Engineer: The surface this binder covers is a patch of helices and a neighbouring strand on an AlpA family transcriptional regulator from the Pseudomonas aeruginosa group.

The target: MTVPRRKATPAPVLPEWLSALQICAKYQVSRTTLWRWAKSPDFPAPVRMGRVLRWDAGQVDTFLSKGLSADELCERYQISRTTLWRWTKLPGFPAASGIGRMLRWNPQLVDAFLSRSRPSGTEQDTSA

The starting 64-residue minibinder: SNEEEEREERQEREFNRLFKEMFEKFPLSEKEKLEITELIMDEIVMNEPEAGLKLLKKVIKKYQ

Predicted complex (target, then binder):
């Protein structure tokens, strides 16, 4: 078994514990989006640490890897693989979650991104 | 749907507005700001966003 490795000075952390705020920041989602994730029976239960709750980052990543594949996203949003690839390069587009080669996107997270950004082929007009 | 997305955007803006007003108005340490933020976030996640908004408004009233 490999012990936690030491890099130069920064200590690598395994596992990583996240607060709700840190989850929102890491995955670029609103508080409401995180609440919707938490309603899913597949979303990891938190661990109580004193008066606050923490989530295992690996378990959150596992939850997100159970989302939609690239093909399923394309079908859901009626876009091509090329369009999806372009979306994945936009600032703020949700990162795929997955272990190894199986990339998945949480559709609630993609919906949240689209509601903020509306990247192409539709309403590009921002109200300001 | 669009109506749901608009409601959620309004809620997110309201959270941001209330946090900003509270943290600028009251002399809170960085530790206190974090504790309040985590309290509200846990309420949102374990119950619902409206419960978090109500709790945040109640906390703000206590500081006034």
């Amino acid at each position: 078994m490999t012990v936690p490795r030491r890099k130069a000075t920064p200590a690598p952390v395994l596992p990583e514990w996240l607060s709700a705020l840190q989850i929102c920041a890491k995955y670029q989602v609103s508080r409401t989006t995180l609440w919707r994730w938490a309603k899913s029976p597949d979303f990891p239960a938190p661990v109580r640490m004193g008066r606050v709750l923490r989530w295992d980052a690996g378990q959150v990543d596992t939850f997100l890897s159970k989302g939609l594949s690239a093909d399923e996203l394309c079908e859901r949003y009626q876009i091509s693989r090329t369009t999806l690839w372009r979306w994945t390069k936009l600032p703020g587009f949700p990162a795929a979650s997955g272990i190894g080669r199986m990339l998945r996107w949480n559709p609630q997270l993609v919906d949240a991104f689209l509601s903020r950004s509306r990247p192409s082929g539709t309403e590009q007009d921002t109200s300001a | 749907s669009n109506e749901e997305e608009e409601r959620e955007e309004r809620q997110e803006r309201e959270f941001n507005r209330l946090f900003k007003e509270m943290f600028e108005k009251f002399p809170l340490s960085e530790k206190e700001k974090l504790e309040i933020t985590e309290l509200i976030m846990d309420e949102i996640v374990m119950n619902e966003p409206e419960a978090g908004l109500k709790l945040l408004k109640k906390v703000i009233k206590k500081y006034q």

Analyst: Every structure and outcome here is computed from a predicted interface, not measured. Each variant is built on the incumbent, the best design so far, and compared with it. Swaps always name binder residues.

Engineer: Binder F19 touches target R31, D42 hydrogen-bonds to target L53's backbone, and E48 rests on target W35. Is F19L/D42N/E48G worse at binding than the start?

Analyst: Yes, it's predicted to be worse. No reliable pose emerges, so contacts can't say which swap is responsible.

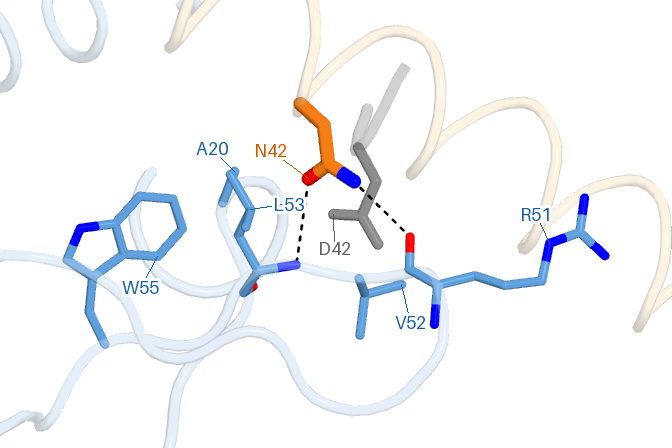
D42N near target V52 and L53, with the old side chain gray, the new one orange and target residues blue. The close-ups each come from a single predicted structure, whose polar contacts are dashed; some don't hold up in repeat predictions, and the text doesn't count them.

Engineer: Binder N16 hydrogen-bonds to target R31, and V45, on helix 2, nestles against target L34 and W55. What's the effect of N16W/V45F?

Analyst: Negative, and strongly so in the prediction. The placement is uncertain, but both rings may be too bulky, and tryptophan gives up asparagine's amide.

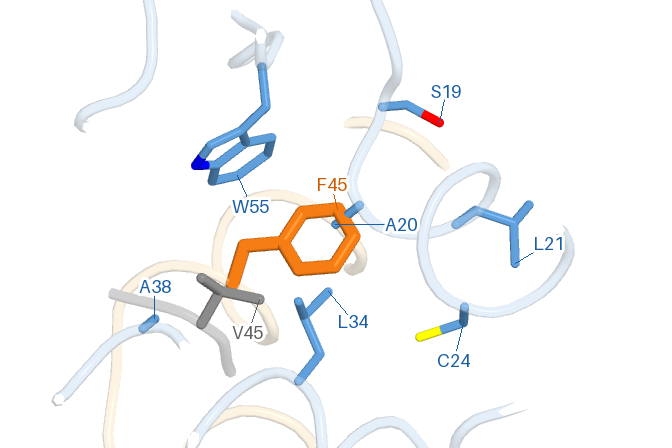
V45F overlaid on the incumbent's pose, near target L34 and W55.

Engineer: Binder F19 and I44 both lie against target R31. How would F19T/I44S change the interaction?

Analyst: It's expected to weaken it greatly, with no dependable pose. Small polar side chains probably cover the arginine's hydrocarbon stem poorly.

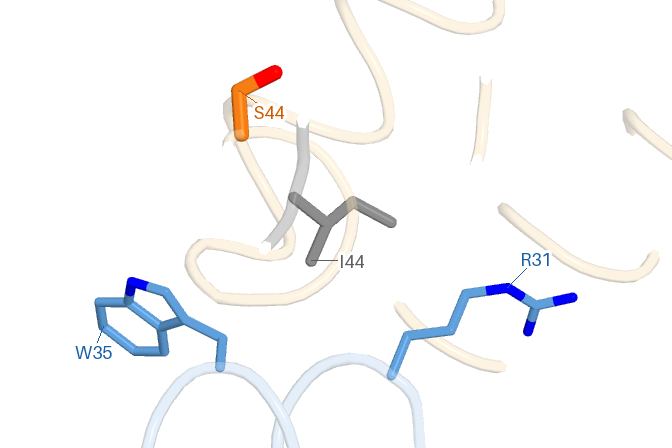
I44S overlaid on the incumbent's pose, beside target R31 and W35.

Engineer: On helix 1, E8 and E12 form salt bridges with target R36 and R31, respectively. Is binding enhanced by E8N/E12S/D42K, which also replaces target L53's partner?

Analyst: No, predicted binding is diminished, and the geometry is unresolved. Removing three acids and adding a lysine plausibly suits this arginine-rich surface badly.

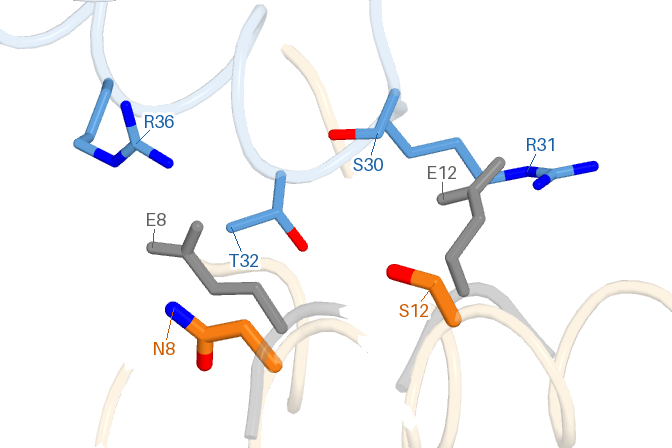
E12S and E8N overlaid on the incumbent's pose, near target R31 and R36.

Engineer: Binder N2 and Q11 only graze target R118 and T32, while I44 leans on target R31. Is N2P/Q11T/I44Q worse than the incumbent?

Analyst: Yes, it's modelled as worse, without a settled pose. I suspect the polar glutamine at 44, where the firmest contact is at stake, but it isn't isolated.

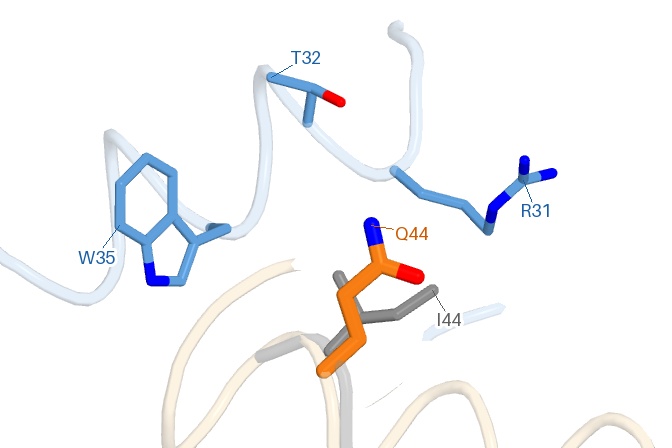
I44Q beside target R31, T32 and W35.

Engineer: Binder D42 holds target L53's backbone, and V45 meets target L34 and W55. What's the effect of D42L/V45R?

Analyst: Sharply negative, as computed. No trustworthy pose shows why, though leucine's side chain can't hydrogen-bond, and arginine would bring charge into a hydrophobic spot.

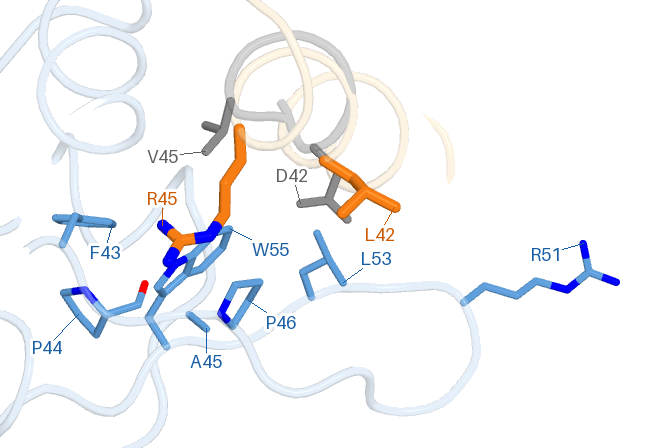
V45R and D42L overlaid on the incumbent's pose, near target P46, L53 and W55.

Engineer: Binder E9 has no regular partner, T37 touches target L21, and I44 covers target R31. How would E9T/T37Y/I44Q change things?

Analyst: It would weaken predicted binding considerably, leaving the placement unclear. Tyrosine may crowd target L21, adding to any cost of the glutamine.

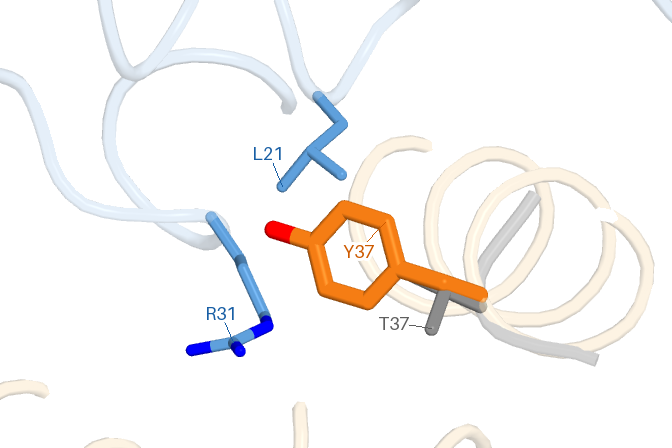
T37Y overlaid on the incumbent's pose, near target L21 and R31.

Engineer: Binder E12 grips target R31, D42 bonds to target L53, and P49, on helix 3, meets target W35. Does E12D/D42I/P49F enhance binding?

Analyst: No, it's computed to be much diminished, with no convincing pose. A shorter acid, a missing hydrogen bond or an oversized ring could each contribute.

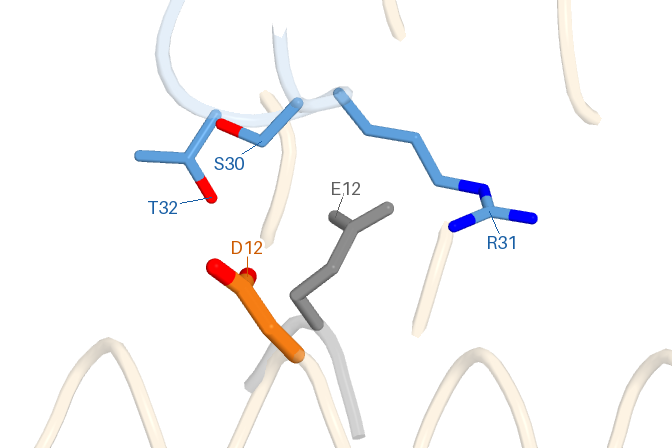
E12D overlaid on the incumbent's pose, beside target S30, R31 and T32.

Engineer: Binder E5 just brushes target S115, whereas I44 sits against target R31. Is E5R/I44Q worse than the incumbent?

Analyst: Yes, far worse by prediction, and its position is undetermined. All three variants containing I44Q lose, which suggests, without proving, that glutamine fits poorly there.

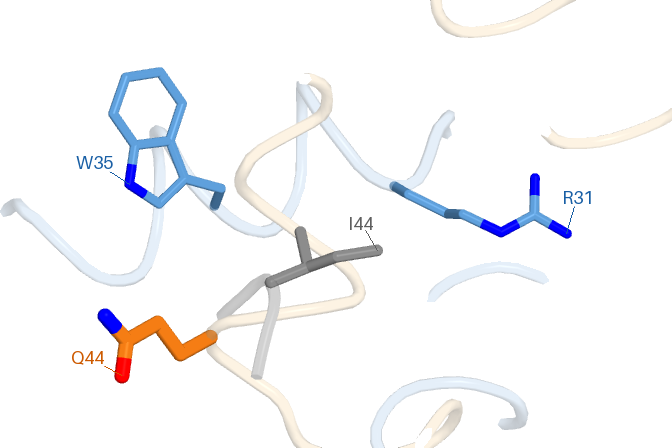
I44Q overlaid on the incumbent's pose, near target R31 and W35.

Engineer: Binder E8 touches target T32 and pairs with target R36, while E48, in a loop, lies on target W35. What's the effect of E8R/E48G?

Analyst: Positive in the prediction, so this becomes the incumbent. R8 has no lasting contact, and G48 only skims target W35. Binder L39 gains target R51 and V52, while E12 and F19 lose some contact around target R31. Glycine may let the loop settle differently, but neither swap can take sole credit.

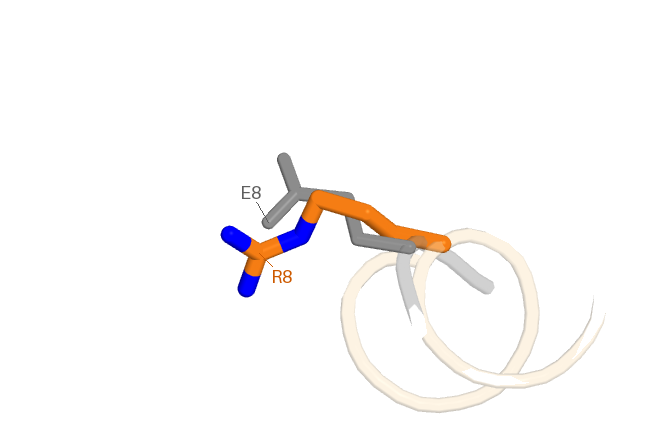
E8R with the old binder overlaid on the new pose, and no target residue close enough to draw.

Engineer: Neither R8 nor E9 steadily contacts the target now. How would R8E/E9D change the interaction?

Analyst: It's expected to weaken it. E8 regains target T32 and the R36 salt bridge, while D9 stays unengaged. Binder L39 loses target V52 and M46 loses target P46, which may outweigh that gain.

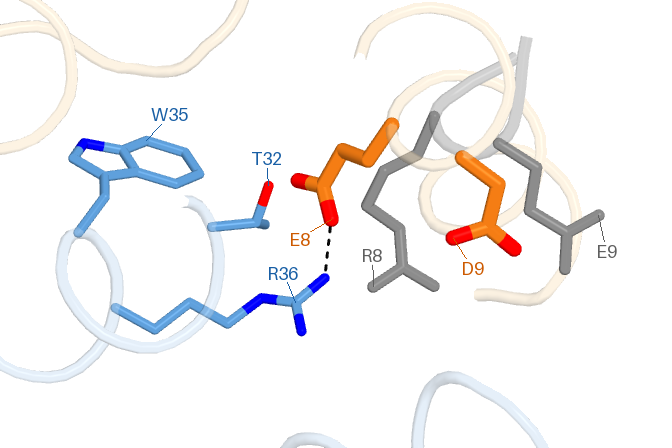
R8E/E9D near target T32, W35 and R36, with the old binder overlaid on the new pose.

Engineer: Binder R8 is still free, and F15 rests against target R31. Is binding enhanced by R8E/F15I?

Analyst: No, modelled binding is greatly diminished. Losing the ring might remove support in this background, but there's no credible pose to check.

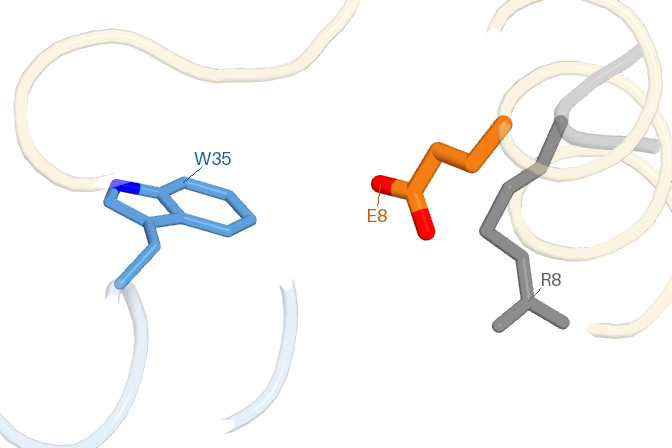
R8E overlaid on the incumbent's pose, near target W35.

Engineer: Binder M41, on helix 2, touches target A20 and R31, I44 shares that arginine, and E9 is unpaired. Is E9D/M41T/I44V worse than the incumbent?

Analyst: No, they're predicted to be comparable, so the incumbent stays. T41 and V44 keep the same partners. Binder R8 gains target T32 and E38 gains target L21, perhaps offsetting lost contacts with target R51, V52 and R54.

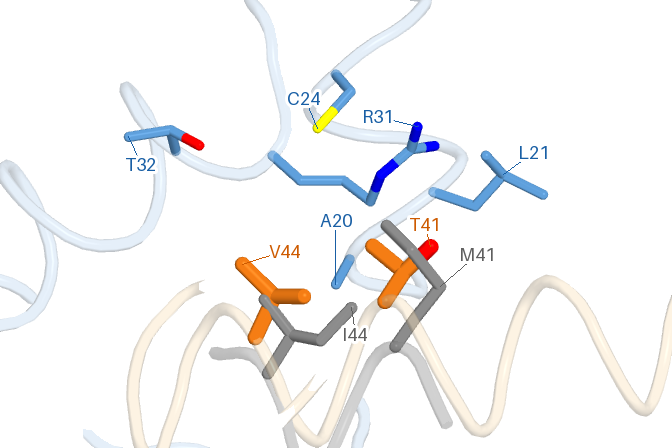
M41T and I44V near target A20, L21 and R31.

Engineer: With R8 and E9 unpaired, and M41 on target A20 and R31, what's the effect of R8E/E9D/M41T?

Analyst: Positive, as computed, and all three swaps carry forward. E8 and D9 both form salt bridges with target R36, though E12 loses its bridge to target R31. T41 adds contact with target L21 and a hydrogen bond to R31. Since R8E/E9D alone loses, M41T makes the difference in this background, probably because threonine combines a compact shape with a hydroxyl.

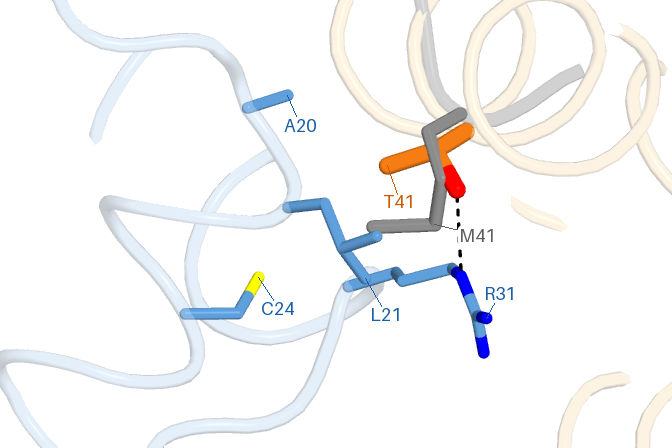
M41T among target A20, L21, C24 and R31.

Engineer: On helix 1, F15 and F19 now hardly reach target R31. How would F15I/F19L change the interaction?

Analyst: It's predicted to strengthen it, giving a new incumbent. Both positions still only graze target R31. Binder E12 recovers its salt bridge there and bonds to target T32's backbone, while T41 loses its hydrogen bond. The benefit may come indirectly, through helix packing. Each swap also appears in an earlier losing variant, so context seems to matter.

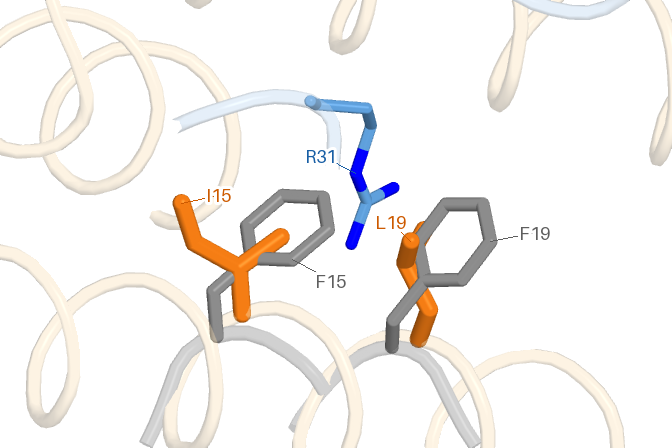
F15I/F19L near target R31, with the old binder overlaid on the new pose.

Engineer: Binder T37 sits on target L21, and I44 on target R31. Is binding enhanced by T37G/I44Y?

Analyst: No, it's predicted to fall steeply. G37 scarcely reaches target L21. Y44 touches target R31, T32 and W35 and hydrogen-bonds to T32, but binder E12 and P49 lose their packing against that threonine. Tyrosine may displace its neighbours, and glycine may loosen helix 2.

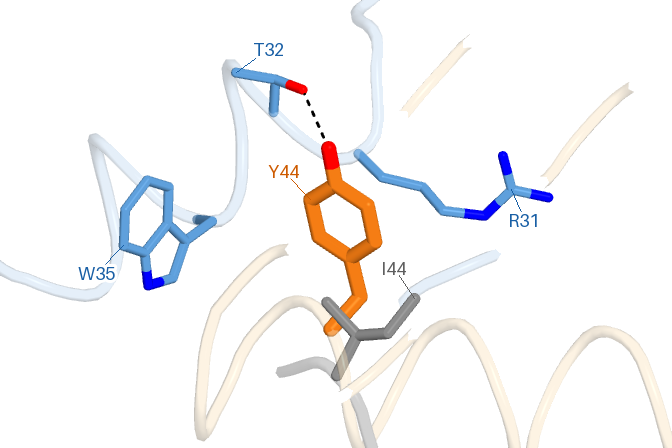
I44Y beside target R31, T32 and W35.

Engineer: Which design comes out best overall?

Analyst: The one carrying E9D/F15I/F19L/M41T/E48G, with position 8 back at glutamate. Its interface is confidently modelled, and its predicted binding is far better than the start's.

Its sequence: SNEEEEREDRQEREINRLLKEMFEKFPLSEKEKLEITELITDEIVMNGPEAGLKLLKKVIKKYQ

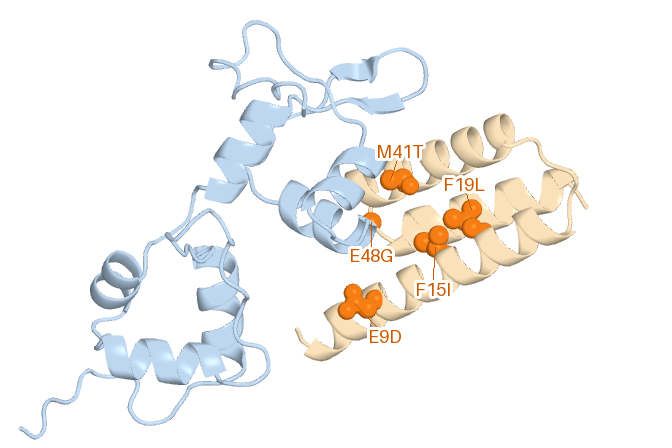
The final complex, with the target pale blue, the binder pale orange and side chains that differ from the start as orange spheres.

Engineer: What does this target want from a binder?

Analyst: The predictions favor acids on helix 1, with E8 and D9 facing target R36, and E12 joining the amide of N16 at target R31. On helix 2, they favor compact threonines at 37 and 41 against target L21, and aspartate at 42 for target L53's backbone. Hydrophobic side chains complete the interface: isoleucine or perhaps valine at 44 on target R31, V45 on target L34 and W55, M46 on target P46 and L53, and P49 on target W35.

They disfavor replacing D42 or E12, polar or aromatic residues at 44, large ones at 45, and glycine or tyrosine at 37, though each of those warnings rests on swaps made in combination.